Student: The target is a cupin from Gammaproteobacteria: MSKITVPSVTSDGNNPSYFSEKVIELEGTPERMLSAQQQAENFRLRTSEPGYFSDWHTAGDPTLLVVLSGVVEIELRDSSKKVFSKGHMFVAEDYMDEETVTDEQHGHRARVLGFEPLHVLHLKLSVRT

The starting binder is a nanobody: QVQLQESGGGSVQPGGSLTLSCAASGYTYSDTIMGWFRQAPGKENEGVAAILSSSGYPTYADSVKGRFTISRDNAKDTVYLRMNSLKPEDTAIYYCASIPFRRSGSGRYIYWGQGTQVTVSS

This is the structural model for those sequences.
């Protein structure tokens, strides 16, 4: 049984955002392995220039991000970091519980690095209820 | 006033090595992108390498990967470009440039040095 591991930025609503992984099982023959079908709400394309800085925030709705070009660094409150570039993808799904929000403990921040524009597919997976 | 000063350019034979330096003055950067660009005669300006000042994360153009190494000395606000296995195609004026992180902006490198010539020929 084959699998693909996708990095994620997640939370449990009351605790700080943390890096984790989504494991996607693949089934089929060695020539053709597929995951189960995944539902999605919508998508949009995003571009950002080098030096763009998005300060502390959460994803809100779970979103699959696929980096088409450029380089982005994601940083968490504990100073841990991951860098994503062309061909990488990750899921951003952290959120804050509105009744218990502390801005200093939640979220991630993003930096666009390098000298080429960041182009990303934002695939919204679901709407949080 | 922000100023960037390149040094270390010169002439070398193919296969040779050079190291360029870029010293920043007039401000202290704790979180910026510092980069090298080059312009050959008759060609457009192109990015070569960039480095994140805080983590040292490097980015390279495909044409120089494996041959060039960018690094930074945080204490001196200085960025280096070590160029190995130089080819005639690397002949150009090399410019140091920088951009501080901001929530909005054009994405253009804002501060530029005056350039240093690198010539690779037999």

Where do they meet?

Tutor: The target's site includes strand residues G51 to F53, V71, E73, K81, V83, R111 and V112, and loop residues E49, P50, D55 and L113 to F115. Numbering is sequential along each chain, not by an antibody scheme. Every structure, gain, loss and tie here is computed rather than measured. Each candidate is compared with the template, the best design so far.

Student: Binder S106, in CDR3, only grazes target E49. What does S106G do?

Tutor: Predicted affinity is about unchanged, so the template stays. Glycine brushes target E49 and P50, and the serine hydroxyl seems dispensable.

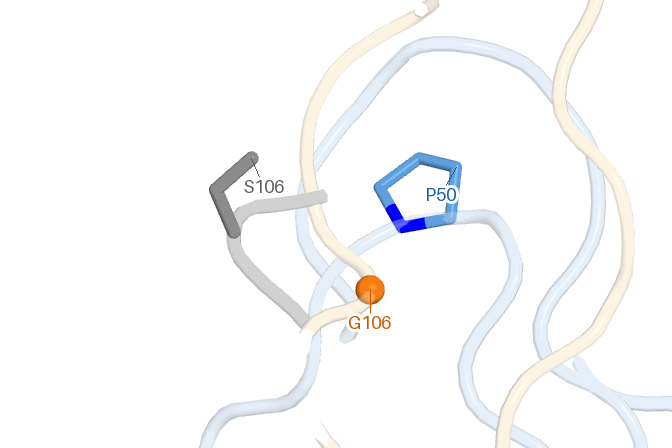
S106G near target P50, with the old side chain gray, the new one orange and target residues blue. Only one of the repeated predictions is pictured each time, with dashes for its possible hydrogen bonds; a bond that most other predictions lack is treated as absent in the text.

Student: D31, in CDR1, packs against target R111 and forms a salt bridge with it. How about D31H?

Tutor: It is inferior by the score. Histidine makes no lasting contact, probably because it lacks the negative charge that attracts arginine.

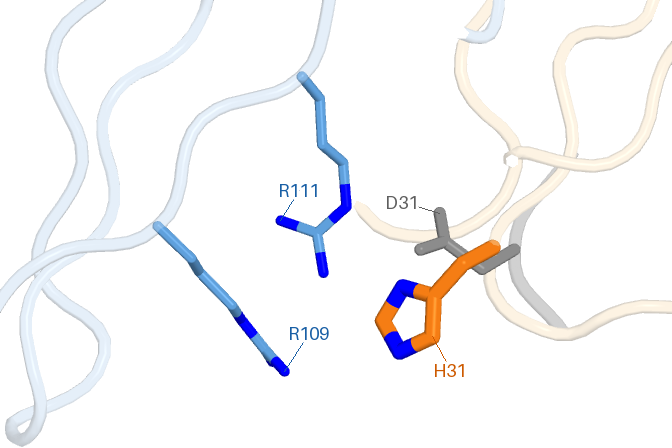
D31H with target R109 and R111.

Student: Binder Y109, in CDR3, hydrogen-bonds to the target's G114 backbone and rests on F115. And Y109K?

Tutor: It is computed to be favorable and joins the template. Yet lysine has no steady target contact, and binder A50 loses target F115. The contacts don't explain this gain.

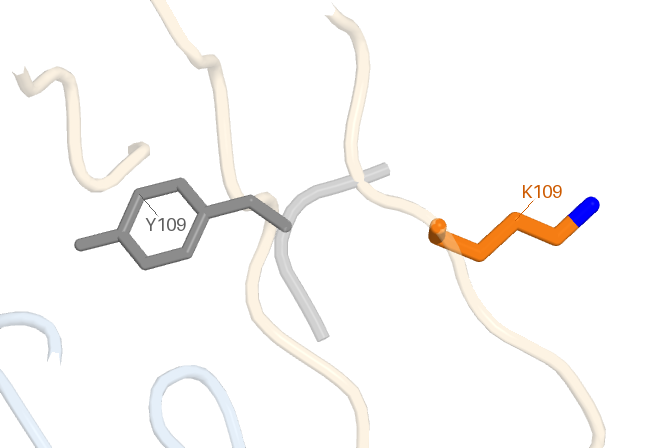
Y109K, with no target residue close enough to draw.

Student: Binder L52, in CDR2, lies against target L113. What happens with L52P?

Tutor: Predicted affinity is higher, and proline is carried forward. It keeps the L113 contact, while binder S54 gains a hydrogen bond to target E73 and packing on R111. Target F115 regains binder A50 but loses T59. Proline's ring may hold CDR2 in a shape that suits this surface.

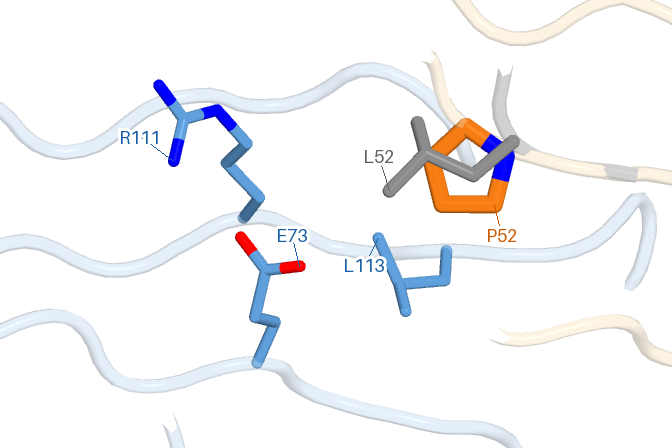
L52P with target E73, R111 and L113.

Student: Take that S54, touching target E73 and R111. What about S54R?

Tutor: It is expected to hurt. Arginine forms a salt bridge with target E75 but approaches the positive R109 and R111, and binder S55 loses its backbone hydrogen bond to E73. Repulsion plausibly outweighs the new pairing.

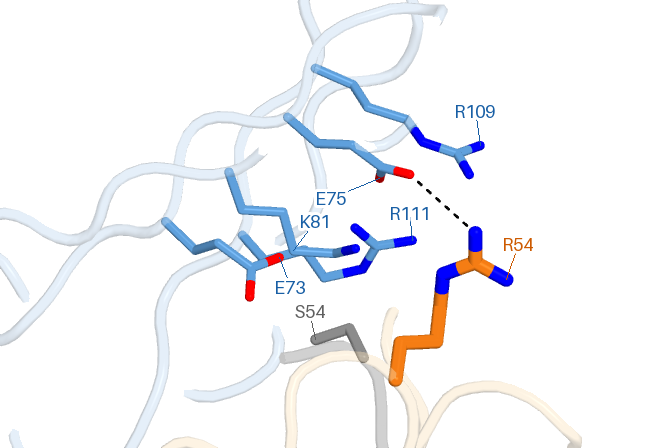
S54R with target E73, E75, K81, R109 and R111.

Student: F101, in CDR3, packs against target G51, F53, R111 and L113. How does F101L fare?

Tutor: It is far inferior by the score, with no reliable binding arrangement predicted. Leucine is hydrophobic too, so the ring's size and flatness may matter.

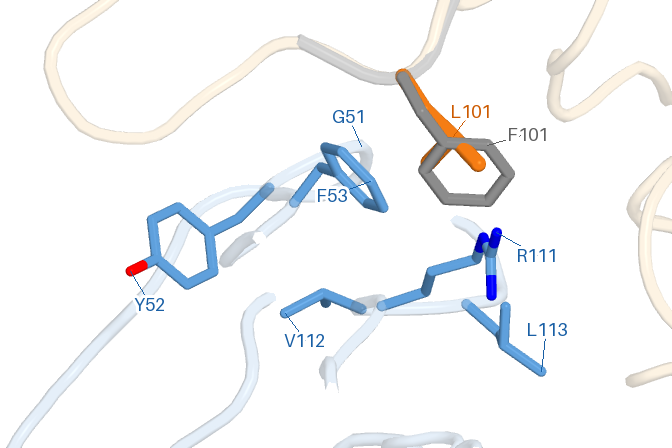
F101L with target G51 to F53 and R111 to L113.

Student: Nearby in CDR3, I99 contacts target F115. And I99V?

Tutor: Predicted affinity is lower. Valine only skims target P50, G51 and F115, and binder S104 loses its packing on target Y52. The shorter side chain may support the loop less well.

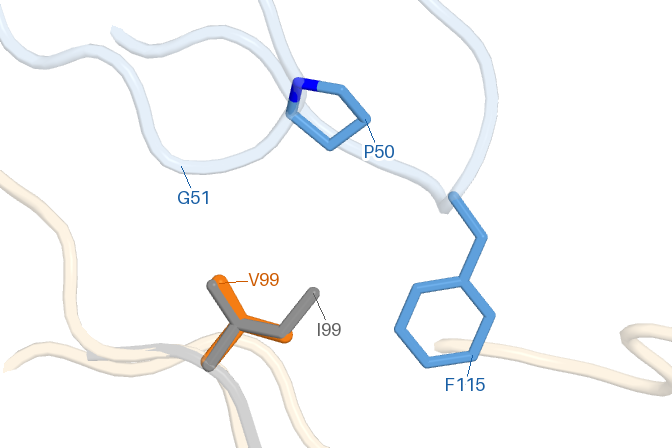
I99V with target P50, G51 and F115.

Student: Back at F101, lying across the target's G51, F53, R111 and L113, what does F101P do?

Tutor: It is computed to be strongly unfavorable, and the model cannot place the binder confidently. Proline removes the aromatic surface and may also distort the backbone.

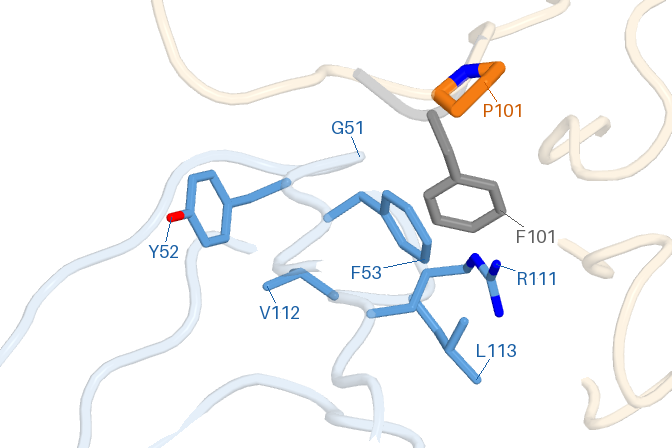
F101P with target G51 to F53 and R111 to L113.

Student: And F101V, against that same patch?

Tutor: Predicted affinity is much lower. Valine reaches target G51, F53 and R111, but not L113. Binder I33 gains target G114, but the S55 backbone bond to target E73 and the S104 packing on target Y52 disappear. Apparently none of these smaller side chains spans the patch as phenylalanine does.

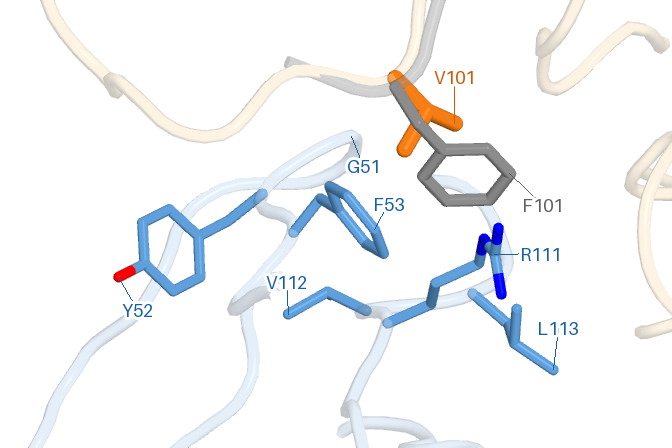
F101V with target G51 to F53 and R111 to L113.

Student: Binder P52 sits on target L113. What about P52M?

Tutor: It is expected to hurt greatly. Methionine touches target E73, R111 and L113, but binder S54 loses E73 and R111, and S55 loses its backbone bond to E73. As with leucine, a larger, more flexible residue seems to leave its neighbors less well placed.

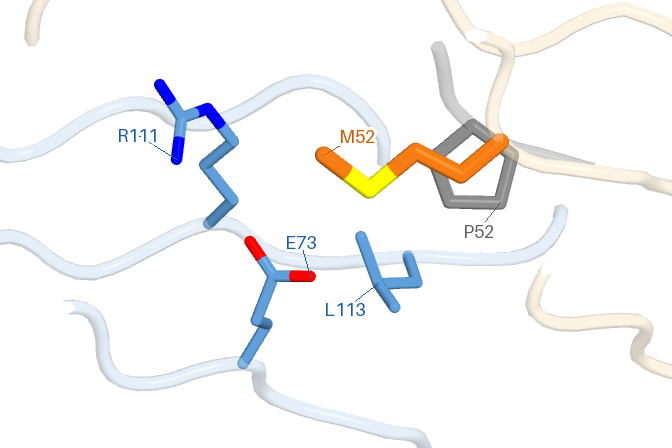
P52M with target E73, R111 and L113.

Student: G35, in CDR1, has only a faint contact with target F115. And G35N?

Tutor: It is roughly level by the score and is not kept. Asparagine grazes target G114 and F115, while F115 trades binder I99 for T59, perhaps an even exchange.

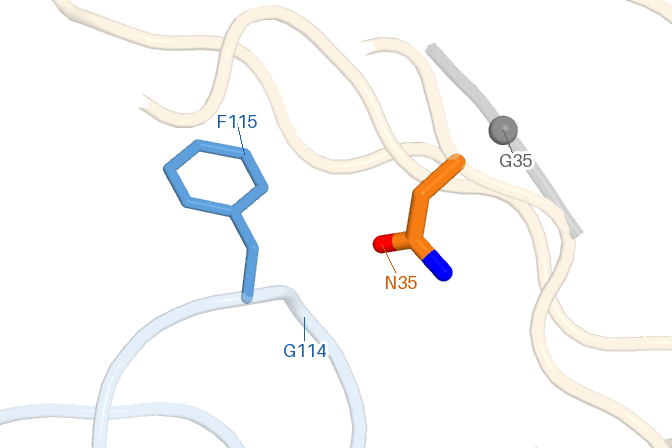
G35N with target G114 and F115.

Student: The template's I99 still packs on target F115. How does I99E do?

Tutor: It is computed to be very unfavorable, and no trustworthy complex emerges. A charge probably suits these nonpolar surroundings poorly. Together with valine, this suggests a need for hydrophobic bulk.

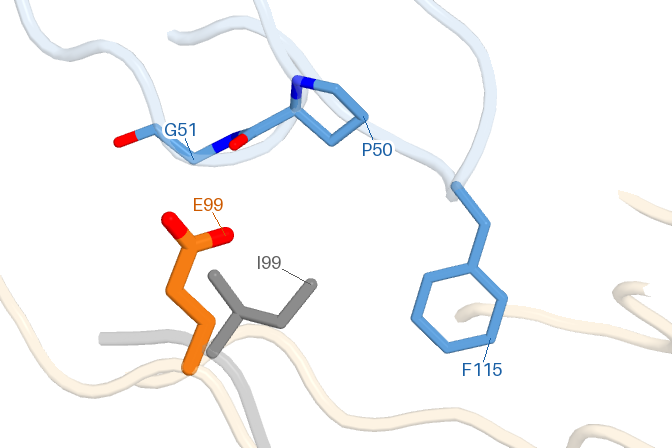
I99E overlaid on the template's pose, with target P50, G51 and F115.

Student: What about S54G, R102Y and G107P together? Binder S54 touches target E73 and R111. In CDR3, R102 makes backbone-to-backbone hydrogen bonds with target G51 and F53, and G107 has no stable contact.

Tutor: The candidate is superior by the score and becomes the template. Y102 keeps those bonds and adds packing on target G51 and Y52, while G54 and P107 have no persistent contacts. Target F115 exchanges binder A50 and I99 for T59, and the S55 backbone bond to target E73 goes. Aromatic packing or a stiffer CDR3 could contribute, but no substitution can be credited alone.

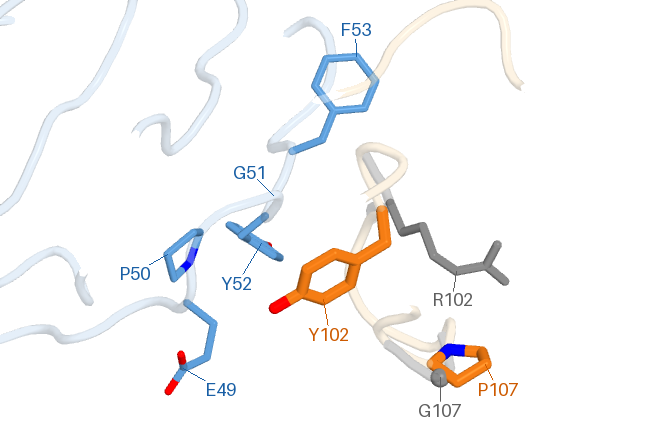
R102Y and G107P with target E49 to F53.

Student: Y57, in CDR2, covers target V71, V83 and L113. And Y57K?

Tutor: Predicted affinity is lower. Lysine makes no sustained contact, likely a poor match for this hydrophobic patch. Binder D31 also loses its salt bridge to target R111, S55 its hydrogen bond to target E73, and F101 its packing on target F53.

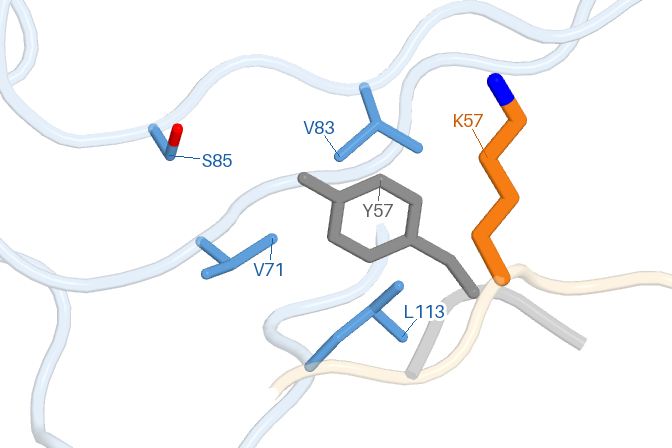
Y57K with target V71, V83, S85 and L113.

Student: Consider D31Q, F101R and Y102T together. D31 pairs with target R111, F101 covers target G51, F53, R111 and L113, and Y102 bonds to the target's G51 and F53 backbone while packing on G51 and Y52.

Tutor: The combination is far inferior by the score, with no dependable pose. It removes a negative charge and both rings, and may put a positive charge beside target R111. Losing F101 might suffice, but the effects cannot be separated.

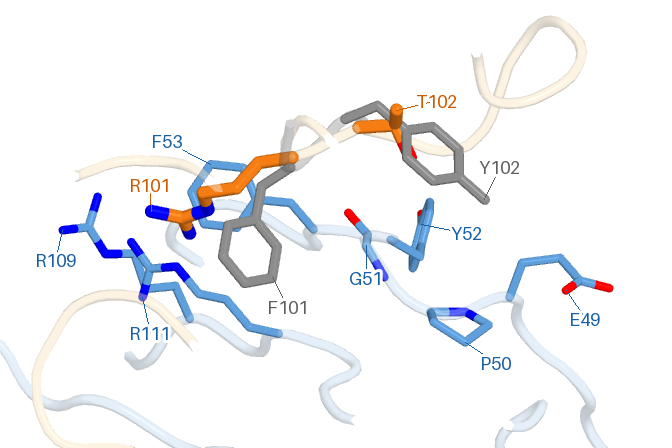
F101R and Y102T overlaid on the template's pose, with target E49 to F53, R109 and R111.

Student: With binder Y102 bonded to the target's G51 and F53 backbone and resting on G51 and Y52, what does Y102F do?

Tutor: It is computed to be about neutral, so tyrosine stays. Phenylalanine preserves the same contacts, suggesting the hydroxyl adds little.

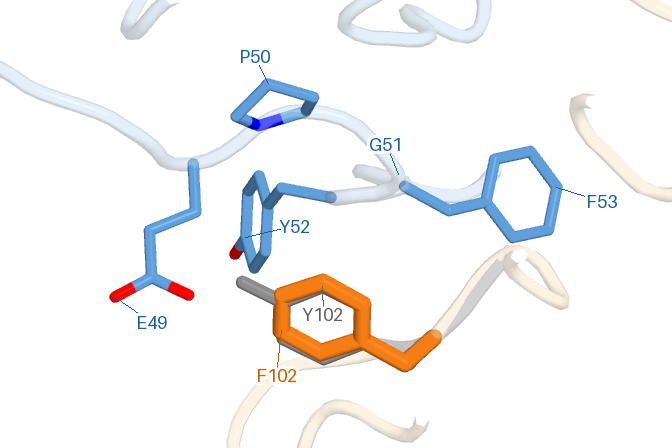
Y102F with target E49 to F53.

Student: Which design is best overall?

Tutor: The one carrying L52P, S54G, R102Y, G107P and Y109K: QVQLQESGGGSVQPGGSLTLSCAASGYTYSDTIMGWFRQAPGKENEGVAAIPSGSGYPTYADSVKGRFTISRDNAKDTVYLRMNSLKPEDTAIYYCASIPFYRSGSPRKIYWGQGTQVTVSS

It is far superior to the start by the score, and its interface is predicted with confidence.

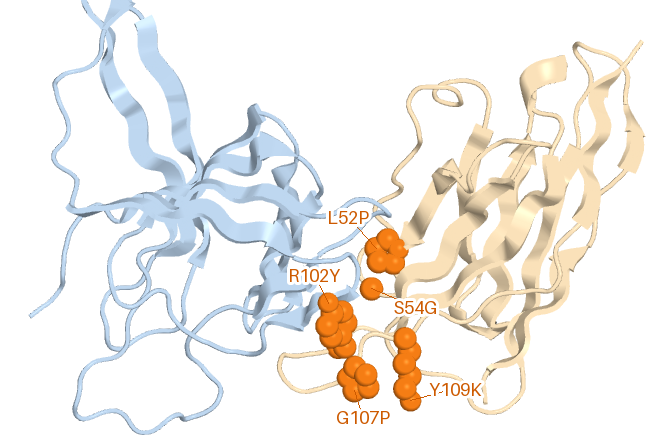
The final complex, with the target pale blue, the binder pale orange and side chains that differ from the start as orange spheres.

Student: So what does this target want?

Tutor: The predictions favor binder F101 across target G51, F53, R111 and L113, and Y57 over target V71, V83 and L113. They favor a negative D31 opposite target R111, a compact P52 against L113, and isoleucine at binder 99, even though it lacks a steady contact in the final design. Binder 102 pairs its backbone with target G51 and F53, and tyrosine or phenylalanine serves about equally there.

Other modelled contacts are untested by substitution: binder I33 on target P50 and L113, F37 and T59 on target F115, and R103 in a salt bridge with target D55.

The predictions argue against shrinking F101, putting methionine at binder 52, introducing charge at 57 or 99, or placing arginine at 54 beside the target's own arginines.